Engineer: The surface this binder covers is a mostly helical face of the C-terminal domain-containing P22AR protein from Xenorhabdus bovienii, with hydrophobic side chains bordered by charged ones. The design is a 65-residue minibinder.

The target sequence is: MLEGEYIAKEKYSVPKAQQQLSDDELITLCWSWKYLSFCCAYMSDVYPILKAAEHRLAGKFHSMTEDGFRSAREVQSILHRLSADLEPNTFDNSRILRNLRQEFLPLP

The starting binder is: SKKMFKKMEKALKDFFKFTLDQYALIVNKLAKKGKLTKEEEKRFRKFGKNLKDFFKEVLKEFFGS

A model of the two together, with the target as the first chain:
Amino acid sequence: MLEGEYIAKEKYSVPKAQQQLSDDELITLCWSWKYLSFCCAYMSDVYPILKAAEHRLAGKFHSMTEDGFRSAREVQSILHRLSADLEPNTFDNSRILRNLRQEFLPLP
Amino acid sequence: SKKMFKKMEKALKDFFKFTLDQYALIVNKLAKKGKLTKEEEKRFRKFGKNLKDFFKEVLKEFFGS
């Protein structure tokens, strides 16, 4: 269940400041973007299998992962700007900020 | 085993729904606080929508009836 993975997200219940977006919420958004980007990469790995099987979703997997990667890069540049002032002060925080600032998406 | 595949399907559904819901919630907060231009908001929402629609088709085709 969740214990195998993480999280992090449930164990890190950030107290909801009323109308303010906290730094932790922005970090959560960055992680959500990263996990959704991993989905694009994993589906790109599935495409050759579907193509070889002449599966009817092969073309959609190909086009959607390409569109997904393109969109993910556009969002990444915005996240980089939004997070530029965040301090890498926790272990998880440092990893995602480094990812945004030094690496683009893992591409096939 | 069939039991393992059912657990994997549920885990994938739960993970993707949770991640997309958190993404959308925070994007809505950023847009409401004026932290995003209209174009930036459109790009955030396009990314979320593309993956949501894609994942729905994957779930329907491989795990749904």
């Amino acid at each position: 269940m969740l214990e195998g993975e993480y999280i992090a997200k449930e164990k890190y219940s950030v107290p909801k400041a009323q109308q303010q977006l906290s730094d932790d919420e922005l970090i959560t958004l960055c992680w959500s973007w990263k996990y959704l980007s991993f989905c694009c990469a994993y589906m790109s790995d599935v495409y050759p299998i579907l193509k070889a099987a002449e599966h009817r979703l092969a073309g959609k997997f190909h086009s959607m992962t390409e569109d997904g990667f393109r969109s993910a890069r556009e969002v990444q540049s915005i996240l980089h700007r939004l997070s530029a002032d965040l301090e890498p002060n926790t272990f998880d925080n440092s990893r995602i900020l480094r990812n945004l600032r030094q690496e683009f998406l893992p591409l096939p | 085993s069939k039991k393992m595949f059912k657990k994997m399907e549920k885990a994938l559904k739960d993970f993707f729904k949770f991640t997309l819901d958190q993404y959308a919630l925070i994007v809505n907060k950023l847009a409401k606080k004026g932290k995003l231009t209209k174009e930036e908001e459109k790009r955030f929402r396009k990314f979320g929508k593309n993956l949501k629609d894609f994942f729905k088709e994957v779930l329907k085709e491989f795990f749904g009836s």

Analyst: The binder lays two helices against that face. Every structure and every effect on binding here is a computed prediction, not a measurement. Each mutant is compared with the template, the best design so far.

Engineer: What does Glu57Gln do, in the binder's second helix?

Analyst: Predicted binding is essentially unchanged. Glu57 forms a salt bridge with the target's Lys60. Neutral glutamine gives that up, but still rests against Lys60 and also reaches the target's Met64. The charge pair seems dispensable here, and the template stays as it is.

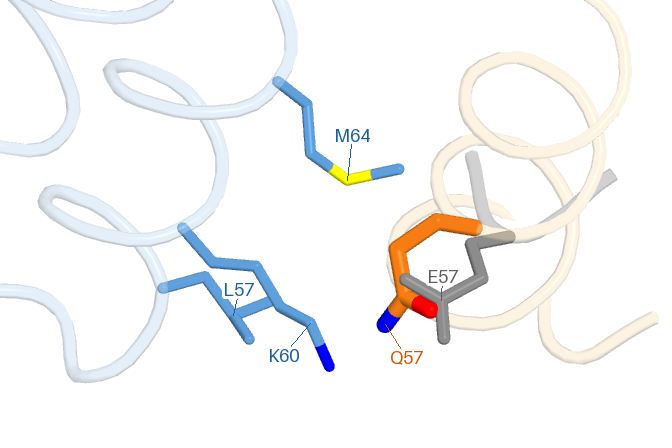
Glu57Gln beside the target's Leu57, Lys60 and Met64, with the old side chain gray, the new one orange and target residues blue. These views use one predicted model apiece and draw its polar contacts as dashes; a bond that most other predictions lack is treated as absent in the text.

Engineer: And Leu51Tyr, on the same helix?

Analyst: It is predicted to be tolerated, without any gain. Leucine lies against the target's Leu36 and Cys40. Tyrosine keeps both, adds the target's Met64 and hydrogen-bonds to the backbone of Leu36, while the binder's Lys33 picks up the target's Gln18. Extra contacts need not make a better design, and Leu51 remains.

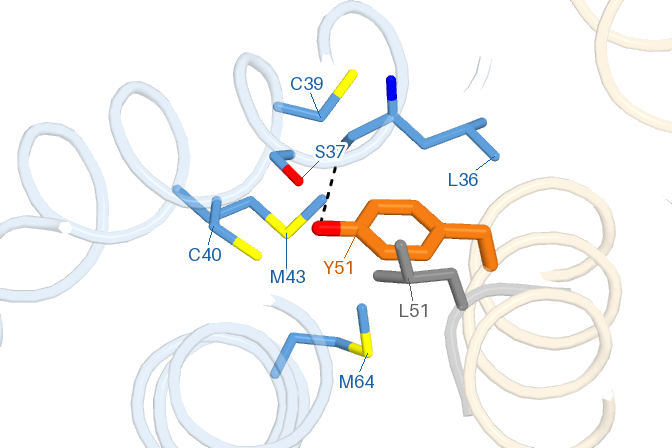
Leu51Tyr with the target's Leu36, Cys40, Met64 and neighboring residues.

Engineer: How does Tyr23Phe fare, in the first helix?

Analyst: The mutant ranks level with the template. Either ring sits against the target's Leu29, Ser32 and Leu36, which suggests that the hydroxyl contributes little. The tyrosine is kept.

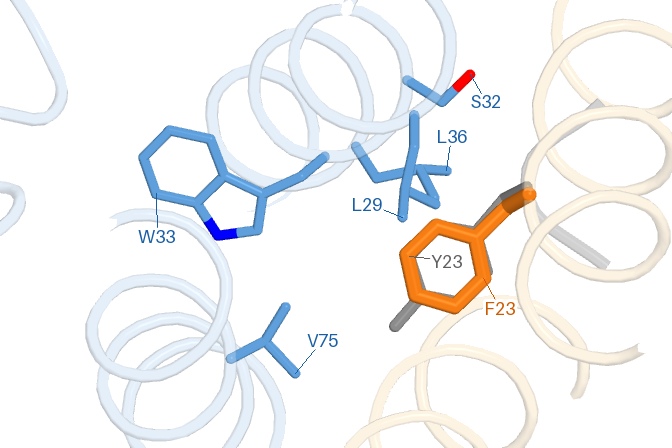
Tyr23Phe among target residues including Leu29, Ser32 and Leu36.

Engineer: What about Phe15Met, earlier in that helix?

Analyst: That is predicted to be harmless, though not helpful. Phe15 leans on the target's Tyr35, whereas methionine finds no lasting partner. Elsewhere, the binder's Ile26 gains the target's Leu21, and its Lys33 gains the target's Gln19 and Gln20, which may compensate. The change is not adopted.

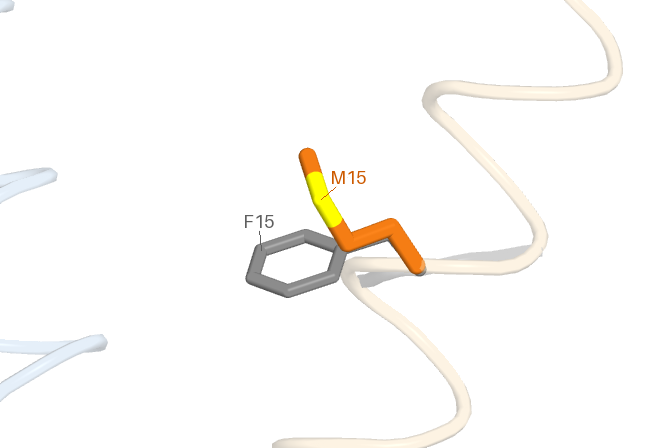
Phe15Met, with the old binder overlaid on the new pose and no target residue near enough to draw.

Engineer: Suppose the first helix takes Gln22Glu.

Analyst: Predicted affinity stays about the same. Both side chains only graze the target's Thr28 and Ser32, so the added negative charge has little to act on. The template keeps Gln22.

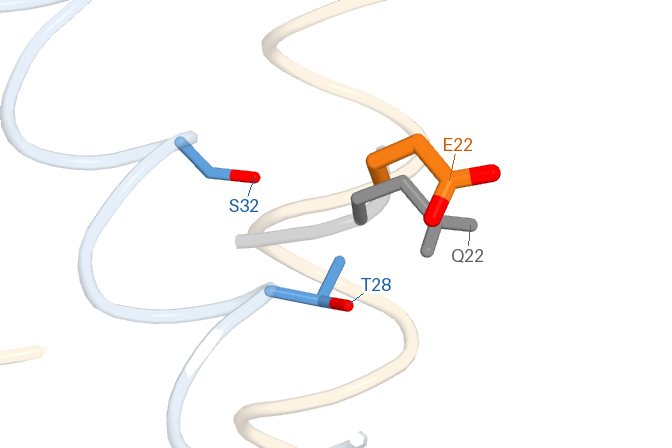
Gln22Glu near the target's Thr28 and Ser32.

Engineer: And Leu25Lys, about a turn further along?

Analyst: Again, predicted binding is unchanged. Neither leucine nor lysine makes steady contact with the target in this pose, which probably explains why such different chemistry goes unnoticed. Leu25 stays.

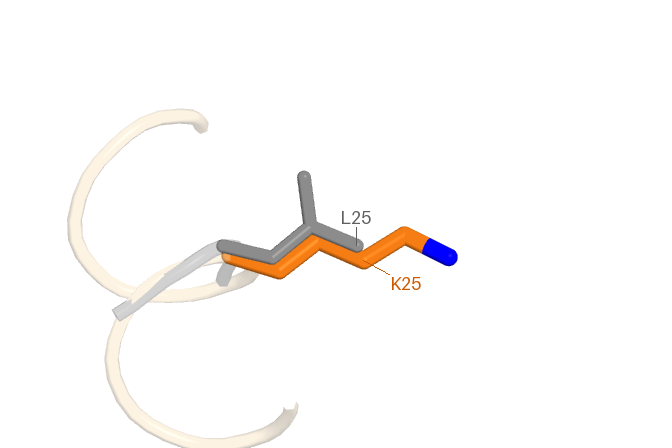
Leu25Lys, with the old binder overlaid on the new pose and no target residue within drawing range.

Engineer: What happens with Phe44Val, in the second helix?

Analyst: Predicted binding is improved. Phenylalanine spans the target's Leu29, Val75, Ile78 and Leu79, while the much smaller valine reaches only Val75 and Ile78. The lost contacts do not explain a gain. Possibly the ring is too bulky for the helix to settle well against this hydrophobic patch. This mutant becomes the template.

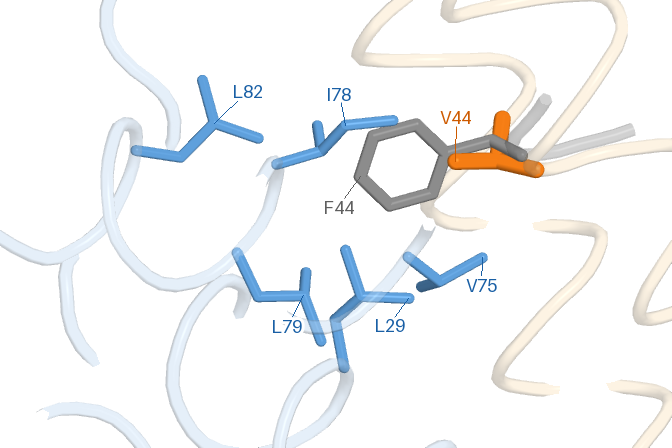
Phe44Val with target residues including Leu29, Val75, Ile78 and Leu79.

Engineer: With Val44 in place, how does Ile26Met do in the first helix?

Analyst: It ranks lower. Isoleucine fits against the target's Glu25, Thr28 and Leu29, and methionine loses Thr28. A compact, branched side chain may fill this spot better than a long, flexible one, even though both are hydrophobic. Ile26 is retained.

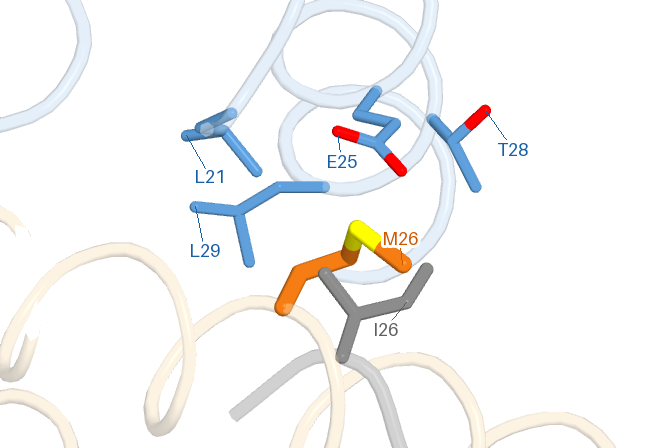
Ile26Met beside the target's Leu21, Glu25, Thr28 and Leu29.

Engineer: What comes of Glu61Gln, toward the end of the second helix?

Analyst: Predicted affinity decreases. Glu61 lies along a target loop, hydrogen-bonding to His55, touching Leu57 and forming a salt bridge with Arg56. With glutamine, the binder cannot be placed reliably, so its contacts are uncertain. Since the side chains are nearly the same shape, the missing negative charge is the likely cause. The template keeps its glutamate.

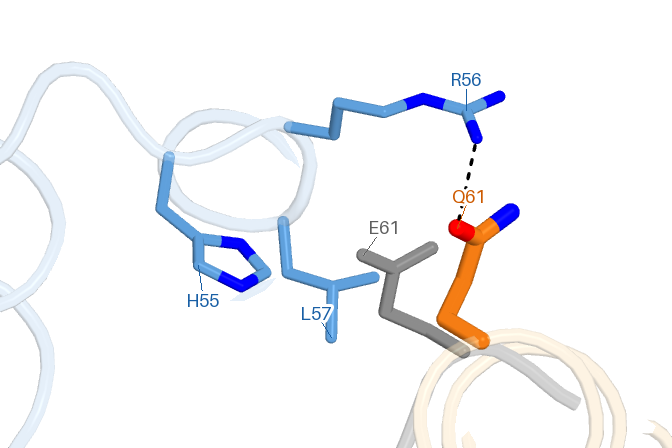
Glu61Gln at the target's His55, Arg56 and Leu57.

Engineer: And the same substitution at the other end of that helix, Glu40Gln?

Analyst: Predicted affinity increases greatly. Glu40 rests on the target's Ile78 and forms a salt bridge with its Arg81, whereas glutamine just brushes the target's Glu74 and Ile78. The whole pose also shifts. The binder's Phe15 moves from the target's Tyr35 to Cys39 and Tyr42, and the binder's Phe18 takes over Tyr35. Meanwhile, the binder's Phe16 leaves the target's Cys39, and its Thr19 leaves the target's Ser32.

The salt bridge may have been holding a poorer arrangement, or removing a negative charge near the target's Glu74 may ease repulsion. Both are inferences. Gln40 joins Val44 in the template.

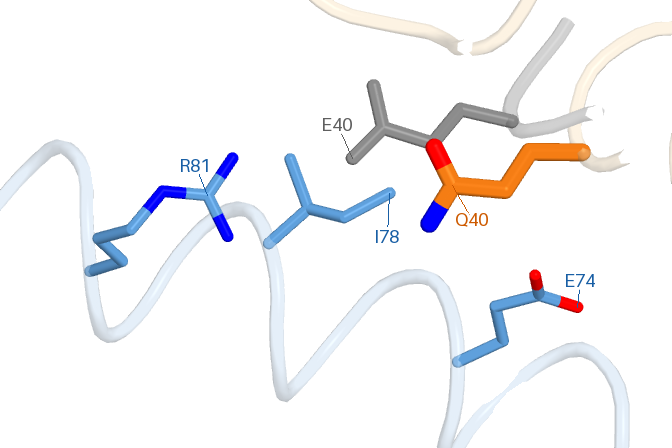
Glu40Gln with the target's Glu74, Ile78 and Arg81.

Engineer: On that template, what does Phe54Leu do in the second helix?

Analyst: It is predicted to be severely damaging. The ring nestles among the target's Met43, Lys60, Phe61 and Met64. Leucine holds on to Phe61 and Met64 but loses the others, and although the binder's Leu51 now reaches Met43, that does not make up for it. This site appears to need the breadth of an aromatic ring, so Phe54 stays.

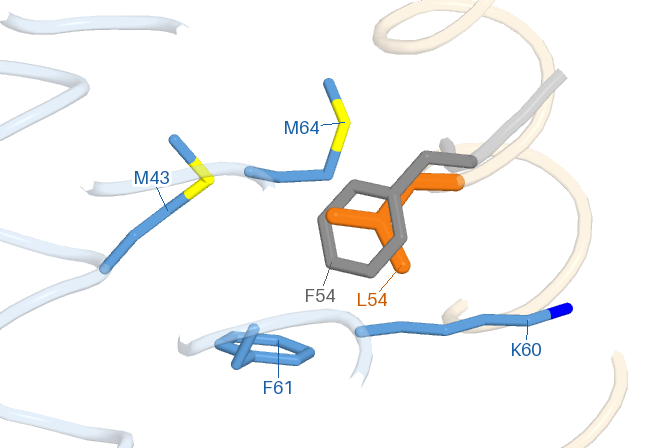
Phe54Leu among the target's Met43, Lys60, Phe61 and Met64.

Engineer: What about Glu61Arg?

Analyst: The mutant ranks far lower. In the current template, Glu61 hydrogen-bonds to the target's His55 and lies against His55 and Leu57. Arginine keeps only Leu57 and brings its positive charge close to the target's Arg56. Repulsion and the lost hydrogen bond plausibly both contribute, and the change is discarded.

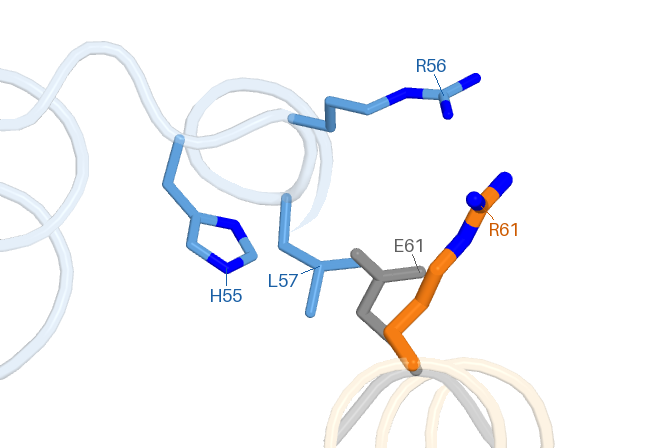
Glu61Arg next to the target's His55, Arg56 and Leu57.

Engineer: And Glu61Leu?

Analyst: Predicted binding is sharply reduced, and no dependable pose emerges. Leucine might suit the target's Leu57, but its side chain cannot hydrogen-bond to the target's His55. With amide, basic and hydrophobic replacements all faring worse, this loop seems to favor an acidic partner. Glu61 remains.

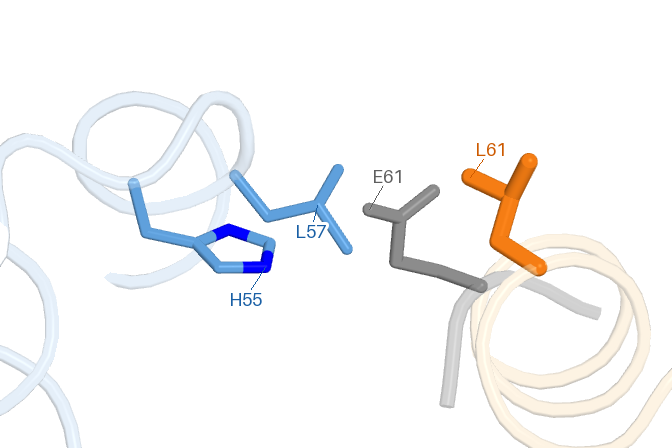
Glu61Leu, with the mutant overlaid on the earlier design's pose beside the target's His55 and Leu57.

Engineer: How does Phe55Tyr turn out, also in the second helix?

Analyst: It is predicted to be very harmful. Phe55 sits against the target's Cys39, and tyrosine hardly reaches that residue. The only chemical difference is a hydroxyl, which may lack room or a hydrogen-bonding partner here, though the contacts alone do not account for so large a drop. Phenylalanine is kept.

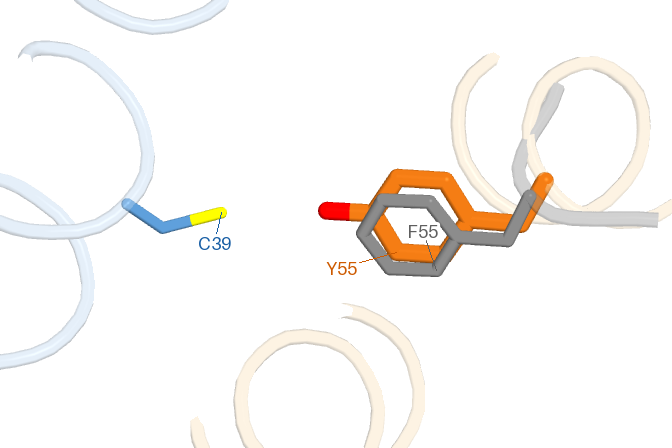
Phe55Tyr near the target's Cys39.

Engineer: Back in the first helix, what does Lys29Leu do?

Analyst: That change is predicted to be advantageous. Lysine lies against the target's Leu21, Glu25 and Leu29, forming a salt bridge with Glu25. Leucine touches the same residues and probably suits the target's leucines better. The target's Glu25 now pairs with the binder's Lys33 instead, and the binder's Lys35 gains the target's Leu21. The binder's new Leu29 is carried into the template.

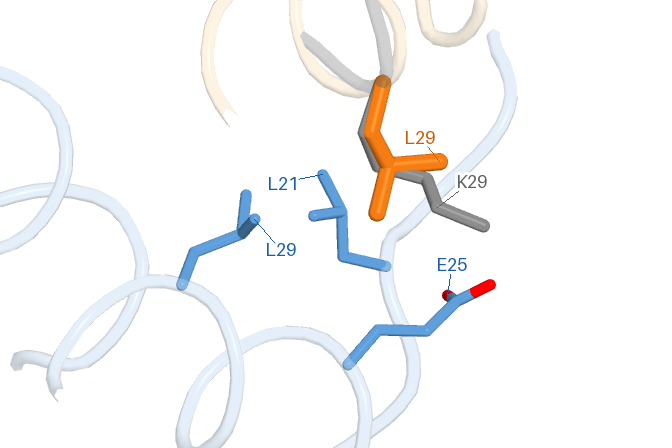
Lys29Leu against the target's Leu21, Glu25 and Leu29.

Engineer: And Leu29Tyr, at that same binder position?

Analyst: Predicted affinity decreases. Tyrosine still meets the target's Leu21, Glu25 and Leu29, but the salt bridge from the binder's Lys33 to Glu25 disappears. The larger ring may get in the way of that pairing. Leucine stays.

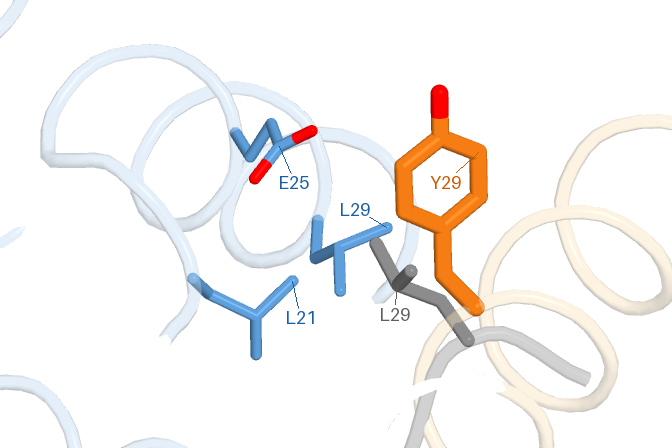
Leu29Tyr in the binder, beside the target's Leu21, Glu25 and Leu29.

Engineer: Which design comes out best overall?

Analyst: The one combining Phe44Val, Glu40Gln and Lys29Leu. It ranks far higher than the starting binder, and its interface is predicted with confidence.

Its sequence is: SKKMFKKMEKALKDFFKFTLDQYALIVNLLAKKGKLTKEQEKRVRKFGKNLKDFFKEVLKEFFGS

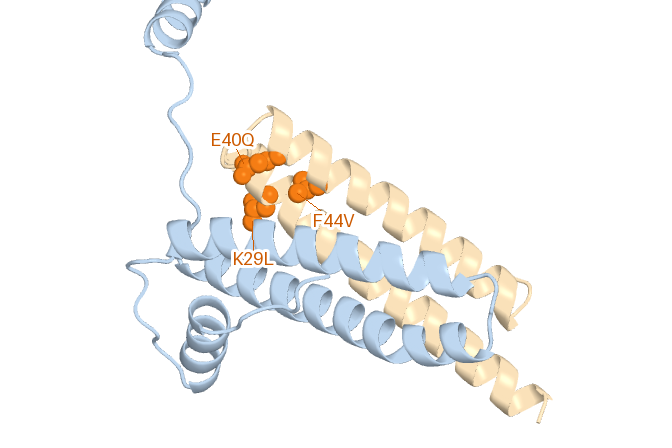
The final complex, with the target pale blue, the binder pale orange and the side chains that differ from the start as orange spheres.

Engineer: So what does this target want from a binder?

Analyst: The predictions favor a hydrophobic center with selected polar contacts at its ends. In the second helix, they favor phenylalanine at 54, among the target's Met43, Phe61 and Met64, and at 55, against its Cys39. The binder's Phe47 and Leu51 extend that surface over the target's Met64. Position 61 does best as glutamate, facing the target's His55 and Arg56.

In the first helix, they favor branched hydrophobic side chains: isoleucine at 26, finally against the target's Ser32, Trp33 and Val75, and leucine at 29, with the binder's Lys33 supplying the salt bridge to the target's Glu25. The binder's Phe15, Phe18 and Tyr23 cover the target helix running from Tyr35 to Tyr42. Binder positions 15, 22, 23, 25, 51 and 57 each tolerate a change, but only in the pose before the shift, so that freedom may not carry over.

The predictions argue against shrinking the binder's Phe54, adding a hydroxyl to Phe55 or removing the charge of Glu61, and against methionine at 26 or tyrosine at 29. They also disfavor keeping a contact for its own sake: valine at 44 and neutral glutamine at 40 each touch less of the target than the residue they replace, yet both improve predicted binding.